# Walking Through a Helical Binder for ParB

The target is the chromosome partitioning protein ParB from Eubacteriales, possibly a single domain of it. ParB proteins help bacteria pass chromosomes to their daughter cells. All structures and binding outcomes here were computed by models, and none was measured in a laboratory.

Target sequence: MDEGRIALTPAVELSYLTHEEQQALLNEIEYADATPSLSQAQRLRGFSRQGRLNADVIFAVMSEEKANQKEQIRFPKEEIQKYFPKSYTGKDMQNTILKLLEKWQRQRERNAREER

Starting design: SKVERYKTTLKIFRIYLKKAKRSGEKGKAVIFGAKYIEPYVERVKKVAKKSGNEELAEKAEKLFELLKEVAQ

Backbone model:
Amino acid sequence: MDEGRIALTPAVELSYLTHEEQQALLNEIEYADATPSLSQAQRLRGFSRQGRLNADVIFAVMSEEKANQKEQIRFPKEEIQKYFPKSYTGKDMQNTILKLLEKWQRQRERNAREER
Amino acid sequence: SKVERYKTTLKIFRIYLKKAKRSGEKGKAVIFGAKYIEPYVERVKKVAKKSGNEELAEKAEKLFELLKEVAQ
């Protein structure tokens, strides 16, 4: 397969987006630390042609693996980062938060089951 | 505007070209550059000259220089 063609061909598709759409995309590229694949770029262009492309759609397309079954909660990075060392990446912070929530949920489940 | 769209498109091309450099895809970057980037840079430079937009011309030239660097 032409993997190198995929790496550069999406840029051509994205060149057809409006300026405002391209800026929203650039913000999402920075947030996700990822660039659209050819398939994602083609879908973004398709939505742009329909006049339906905005930041929410860009996020959904770049996040989409299959039918999305989960909502996402977004926080300003600064509000979360203040609880973690500067060396923590977004991934590190996410992993720690999920572990803490898992512990909290286990305690709630144990309390509920003690009635049995 | 068209000028602002040219600027953001150049930035997008730059991002993908940098990825090609990091991955060592020199031959594909050369082919893509000749087909898409060089004609685009030429078009943008013409627009920049007509409008007296030195910033736009500089951004276009920087992309061309990056392409030459990747193609080495």

The starting design was a 72-residue minibinder that lay mainly along its helix 1. In the middle of that helix, I12 packed against the target's A11, L14, Q22 and L26, while F13 packed against the target's A11 and S15. Toward the start of the helix, E4, R5, T8 and T9 met the target's polar stretch around S15, H19 and Q22. Further along, the binder's Y16 packed among the target's L8, P10, A11, L14 and T35, and its side chain hydrogen-bonded to the backbone of P36. K19 hydrogen-bonded to T35. Helix 2 added F32, against the target's L8 and V12, and Y36, against V12. This design was the first baseline.

## 1. A29M

A29M was a large predicted gain for binding, and the mutant became the baseline. Position 29 is on helix 2, where alanine came only marginally near the target's L8. Methionine packed against L8, although the binder's A20 lost its own packing there. The likely reason is size: a longer nonpolar side chain can reach a nonpolar neighbor that alanine cannot.

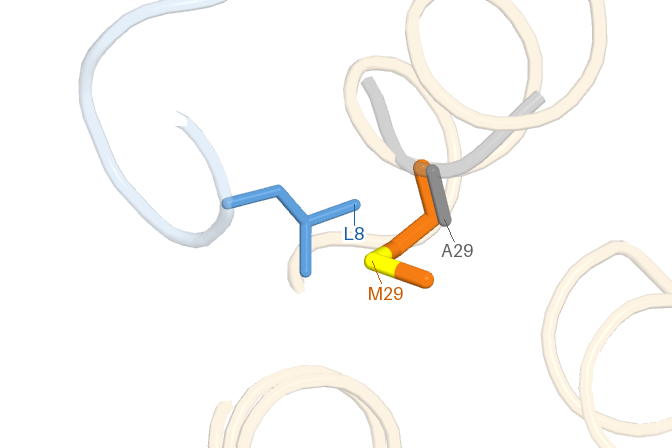
A29M beside the target's L8, with the old side chain in gray, the new one in orange and the target's residues in blue. The close-ups each come from a single predicted structure, whose polar contacts are dashed; some don't hold up in repeat predictions, and the text doesn't count them.

## 2. T9Q/I15Y

T9Q/I15Y on the target: a probable impairment, predicted to be large, so the baseline stayed. Both positions are on helix 1. Q9 kept threonine's packing on S15 and its hydrogen bond to Q22. Y15 gained packing on the target's L26, I29 and E30, where isoleucine had made only slight contact. Elsewhere, T8 lost its hydrogen bond to Q22, I12 its packing on L14, and F13 its packing on S15. Perhaps the bulk of tyrosine disturbed these neighbors, but the pair was not separated.

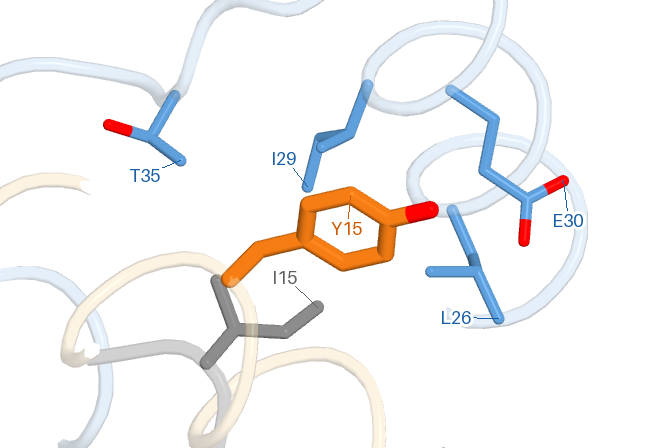
I15Y with the target's L26, I29, E30 and T35.

## 3. F13K

In the F13K mutant, recognition of the target was predicted to be far poorer than in the baseline, which was kept. On helix 1, F13 had packed against the target's A11 and S15. With lysine, the model found no trustworthy placement at the interface. A plausible reason is that a charged side chain is a poor substitute for an aromatic ring beside A11.

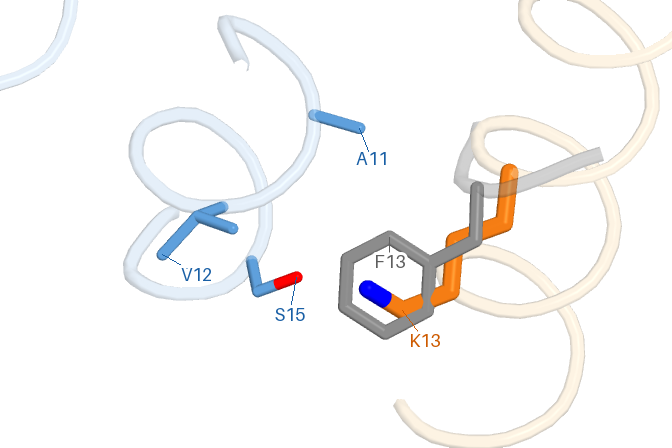
F13K with the target's A11, V12 and S15.

## 4. T8A/T9S

The T8A/T9S mutant looked, by prediction, like a much worse binder than the baseline, which stayed in place. These are neighbors on helix 1. T8 had hydrogen-bonded to the target's H19 and Q22 and packed on H19, Q22 and L26; A8 kept only the packing on Q22. S9 preserved the contacts of T9, with S15 and Q22. Alanine has no hydroxyl to hydrogen-bond with, which may explain part of the loss, though the edits were made together.

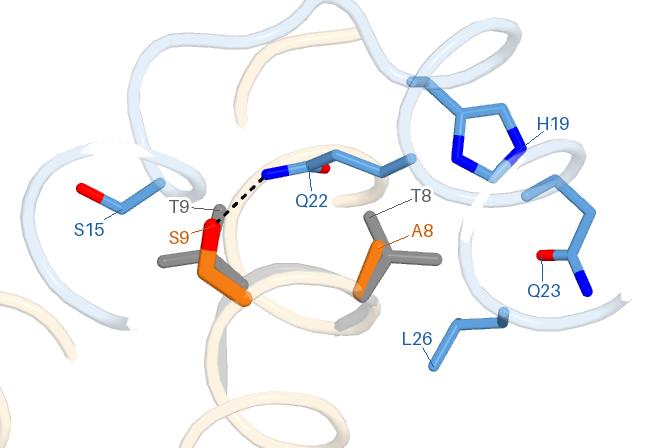
T8A and T9S with the target's S15, H19, Q22, Q23 and L26.

## 5. F13I/L17G

The F13I/L17G mutant was predicted to be a far weaker binder than the baseline, which did not change. F13 had its packing on the target's A11 and S15, while L17, further along helix 1, had no lasting contact with the target. The mutant's pose could not be trusted at either position. Isoleucine is nonpolar but lacks an aromatic ring, and glycine tends to loosen helices; either could have contributed.

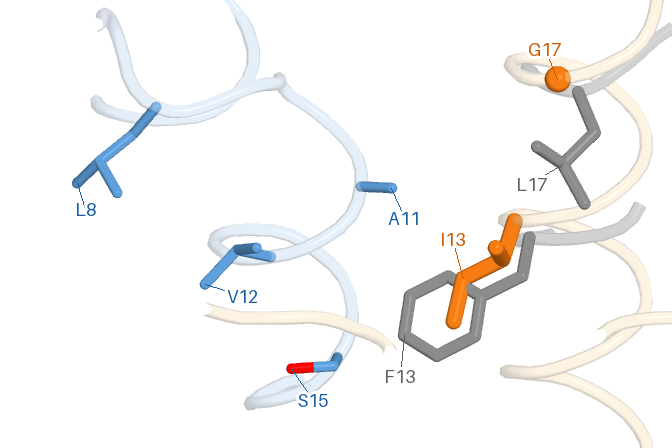
F13I and L17G with the target's L8, A11, V12 and S15.

## 6. T9Q/L17D

T9Q/L17D on this binder was predicted to bind the target far more loosely, so the baseline held. T9 had packed on the target's S15 and hydrogen-bonded to Q22; L17 still had no steady contact. Neither new side chain was placed reliably. Exchanging a nonpolar leucine for a charged aspartate may have hurt, but the pair cannot show how much of the loss came from each edit.

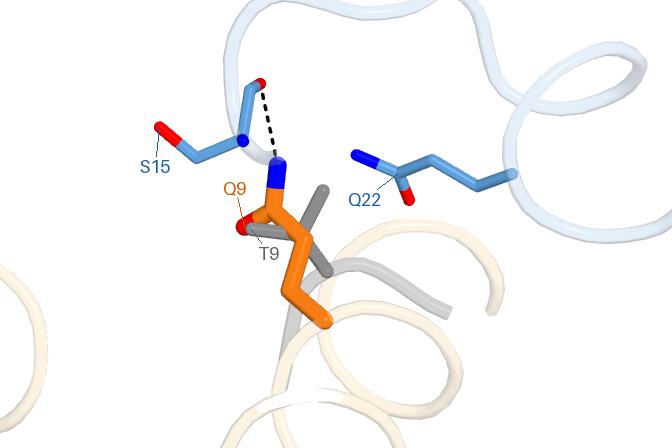
T9Q with the target's S15 and Q22.

## 7. T9V

T9V was a large predicted loss for binding, and the baseline remained. This edit stood alone, at the helix 1 position that packed on the target's S15 and hydrogen-bonded to Q22. Valine is close to threonine in size but has no hydroxyl, so it cannot replace that side-chain hydrogen bond. That is a likely reason the model no longer gave a dependable pose.

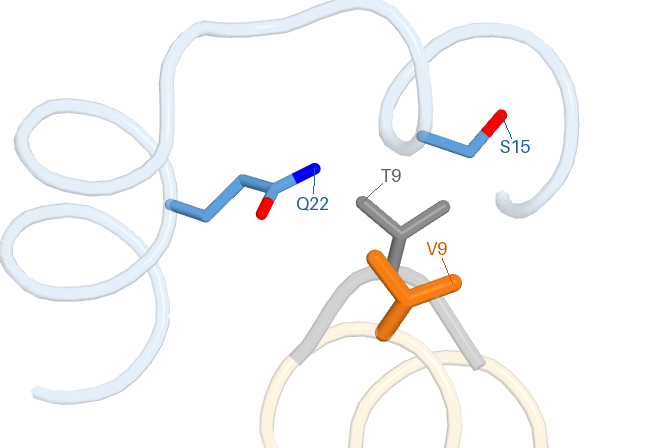
T9V with the target's S15 and Q22.

## 8. E4A/F32M

E4A/F32M on the target: a probable improvement, predicted to be clear, and the mutant became the baseline. At the start of helix 1, A4 kept both contacts of E4 with H19: packing, and a hydrogen bond from the binder's backbone. On helix 2, F32 had packed on the target's V12, whereas M32 made no steady contact. The backbone of T9 gained a hydrogen bond to Q22. Because the H19 contacts survived, the glutamate side chain was probably not essential, but the contacts do not show which edit helped.

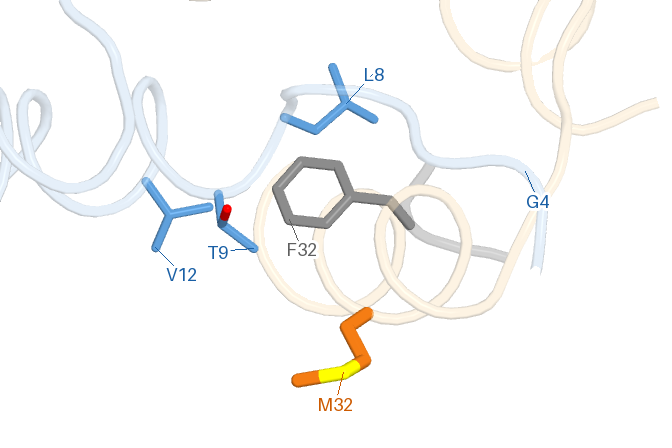
F32M with the target's G4, L8, T9 and V12.

## 9. R5N/V30R

In the R5N/V30R mutant, recognition of the target was predicted to be about equal to that of the baseline, which was retained. On helix 1, the side chain of R5 had hydrogen-bonded to the backbone of the target's S15 and L17 while packing on H19. N5 kept the H19 packing and hydrogen-bonded to Q22 instead. Position 30, on helix 2, had no steady contact before or after. The backbone hydrogen bond from T9 to Q22 was lost. One polar contact may have made up for others.

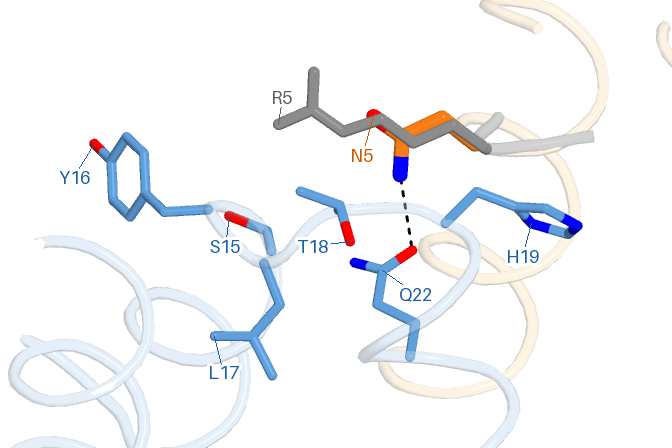
R5N with the target's S15, Y16, L17, T18, H19 and Q22.

## 10. I12T/V30I

The I12T/V30I mutant looked, by prediction, like a much worse binder than the baseline, which stayed. I12, on helix 1, had packed against the target's A11, L14, Q22 and L26; V30 had no steady contact. The mutant had no reliable pose. Threonine is smaller and more polar than isoleucine, so it probably suited this largely nonpolar patch less well, though V30I was changed too.

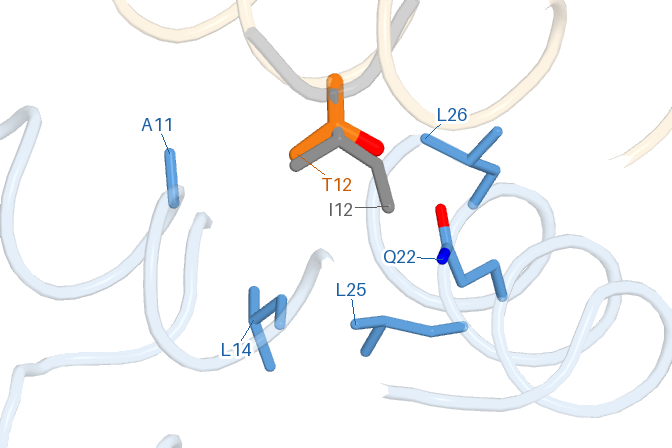
I12T with the target's A11, L14, Q22, L25 and L26.

## 11. I12Y/K19G

The I12Y/K19G mutant was predicted to be a far weaker binder than the baseline, which was left as it was. This pair replaced I12, with its packing on A11, L14, Q22 and L26, and K19, which hydrogen-bonded to the target's T35. No dependable pose emerged. Tyrosine may be too bulky for the space isoleucine filled, while glycine has no side chain to reach T35. The two effects were not separated.

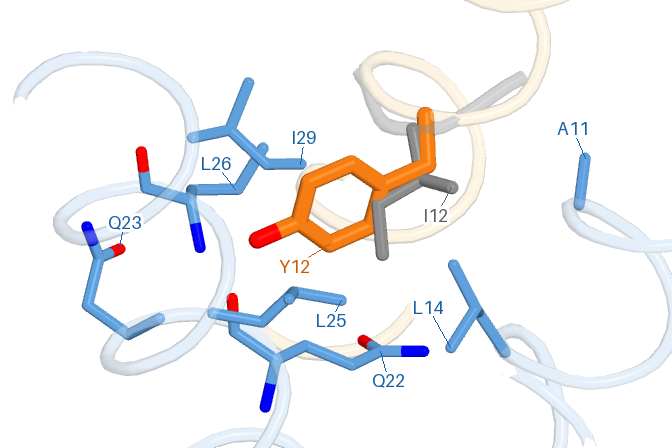
I12Y, laid onto the earlier design's pose, with the target's A11, L14, Q22, Q23, L25, L26 and I29.

## 12. F13L

F13L on this binder was predicted to bind the target far more loosely, and the baseline was unchanged. Here, leucine was the only edit. It kept phenylalanine's packing on A11 but lost that on S15. R5 also lost its hydrogen bond to the backbone of L17, and T9 its backbone hydrogen bond to Q22, while K19 gained packing on T35. Leucine is nonpolar, so the missing aromatic ring is the likelier problem.

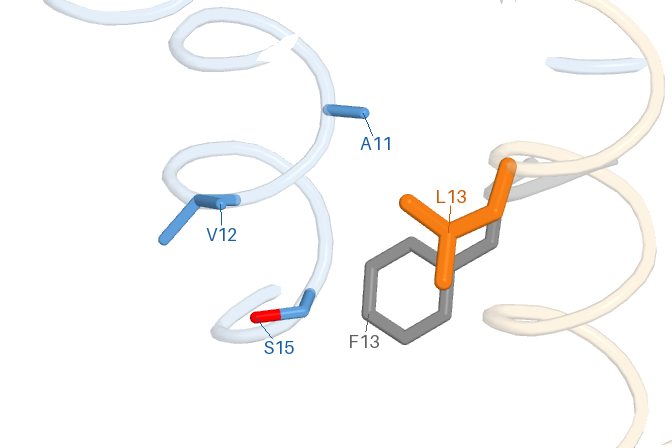
F13L with the target's A11, V12 and S15.

## 13. I12A/M29F

I12A/M29F was a large predicted loss for binding, so the baseline stayed. I12 had its usual packing on A11, L14, Q22 and L26, while M29 on helix 2 now made only slight contact with the target's L8 and T9. The pose was not credible at either position. Alanine is too small to fill isoleucine's place, a probable factor, but M29F may have contributed.

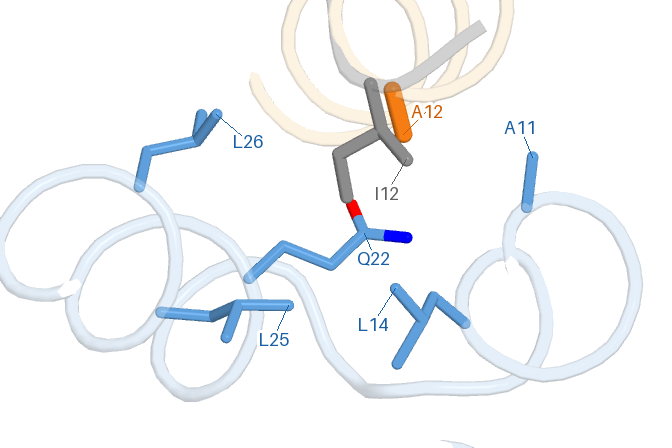
I12A, laid onto the earlier design's pose, with the target's A11, L14, Q22, L25 and L26.

## 14. K11T/Y16E

K11T/Y16E on the target: a probable impairment, predicted to be large, and the baseline was kept. On helix 1, K11 had packed on the target's L26. The binder's Y16 had packed on P10, A11, L14 and T35, and its side chain had hydrogen-bonded to the backbone of P36. Neither replacement was placed with confidence. Glutamate swaps an aromatic ring for a negative charge, a likely poor fit beside A11 and L14, but the effect of K11T remains unknown.

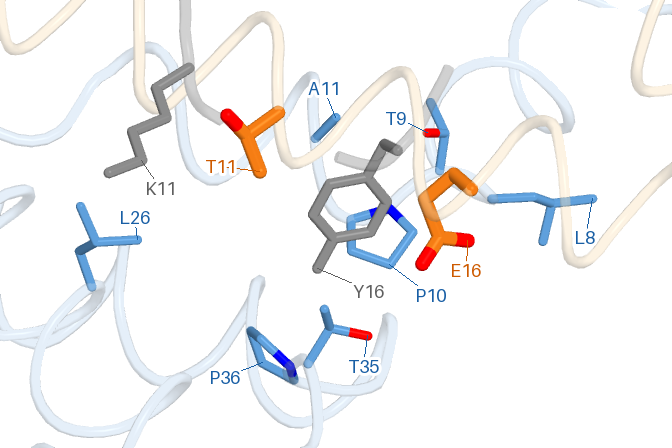
Y16E and K11T with the target's L8, T9, P10, A11, L26, T35 and P36.

## 15. I15M

In the I15M mutant, recognition of the target was predicted to be poorer than in the baseline, which remained. I15, on helix 1, had only grazed the target's L26 and T35. M15 packed on L26 and I29, yet the backbone of T9 lost its hydrogen bond to Q22. The contacts do not clearly explain the result; added packing did not bring a predicted gain.

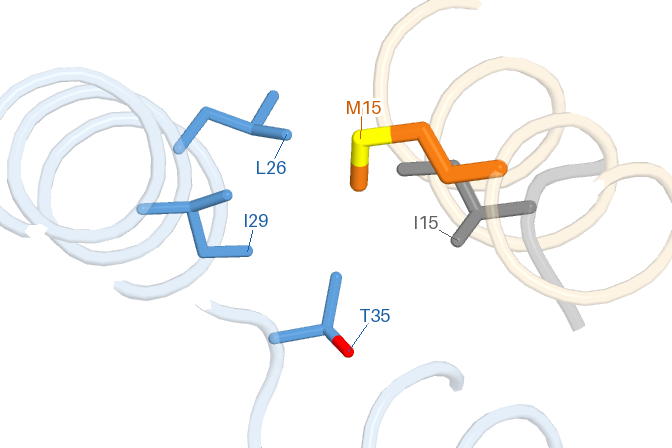
I15M with the target's L26, I29 and T35.

## 16. F13D

The F13D mutant looked, by prediction, like a much worse binder than the baseline, which carried on. F13's packing on the target's A11 and S15 was replaced by an aspartate that the model could not place reliably. Aspartate is small, charged and not aromatic, so it probably could not do the work of phenylalanine here.

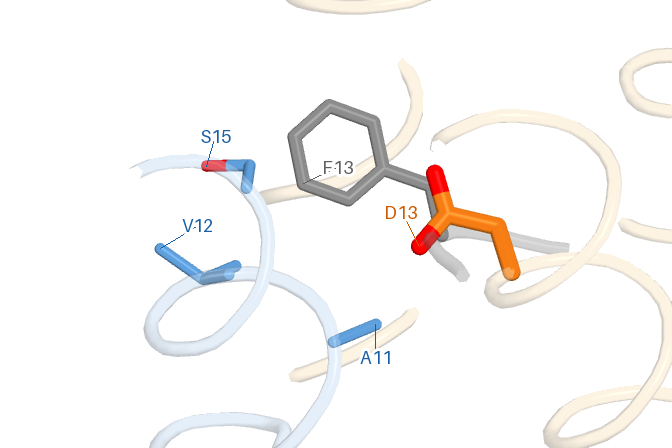
F13D with the target's A11, V12 and S15.

## 17. T9E

The T9E mutant was predicted to be a far weaker binder than the baseline, which stood. T9 had packed on S15 and hydrogen-bonded to Q22 through both its side chain and its backbone. Glutamate gave no trustworthy pose. It is larger than threonine and negatively charged, either of which may have made it unsuitable in this close setting.

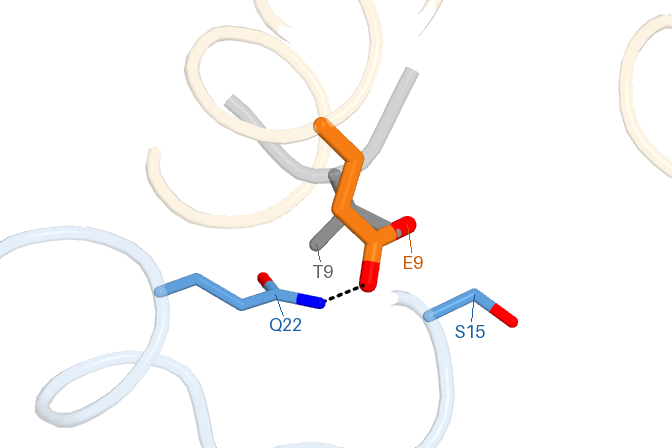
T9E with the target's S15 and Q22.

## 18. R5L

R5L on this binder was predicted to bind the target more tightly, by a clear margin, and the mutant became the baseline. Leucine gave up arginine's side-chain hydrogen bonds to the backbone of S15 and L17 but kept the packing on the target's H19. Those hydrogen bonds were therefore probably not essential, and a nonpolar side chain may simply suit this spot. The contacts alone do not account for the gain.

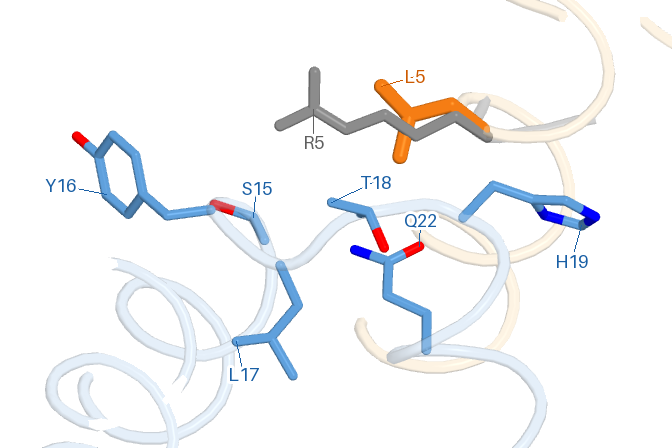
R5L with the target's S15, Y16, L17, T18, H19 and Q22.

## The final design

The last baseline was the best design overall, with a large predicted improvement over the start. It carried E4A, R5L, A29M and F32M.

Final design: SKVALYKTTLKIFRIYLKKAKRSGEKGKMVIMGAKYIEPYVERVKKVAKKSGNEELAEKAEKLFELLKEVAQ

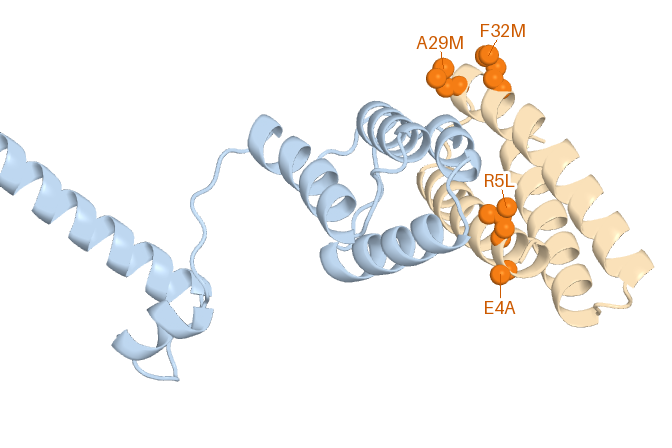
The whole final complex, with the target in pale blue, the binder in pale orange and the side chains that differ from the start as orange spheres.

## What this target wants from a binder

The predictions favor a helix 1 that presents a nonpolar center with small polar groups beside it. Position 13 gave the clearest lesson: phenylalanine, against the target's A11 and S15, was favored over lysine, aspartate and leucine, each tested alone, and isoleucine fared badly in a pair. An aromatic ring is the side chain to keep there.

Position 9 calls for threonine, which is compact and able to hydrogen-bond to Q22. Valine and glutamate failed alone in the predictions; glutamine and serine appeared only in losing pairs, so the case against them is less certain. T8 is probably worth keeping for its contacts with H19 and Q22.

At position 12, isoleucine suits the patch formed by A11, L14, Q22 and L26. Threonine, tyrosine and alanine all came in losing pairs, so the advice to avoid them is sound but not isolated. The same caution applies to keeping K11, the binder's Y16, L17 and K19. At position 15, isoleucine was favored over methionine, even though methionine packed more.

Position 5 was more tolerant: asparagine, in a pair, was roughly neutral, and leucine was favored over arginine. On helix 2, methionine at position 29 was favored over alanine. E4A and F32M helped as a pair, with the credit unresolved. Overall, the predictions advise against placing charge at positions 9 and 13, and against judging an edit by its added contacts alone.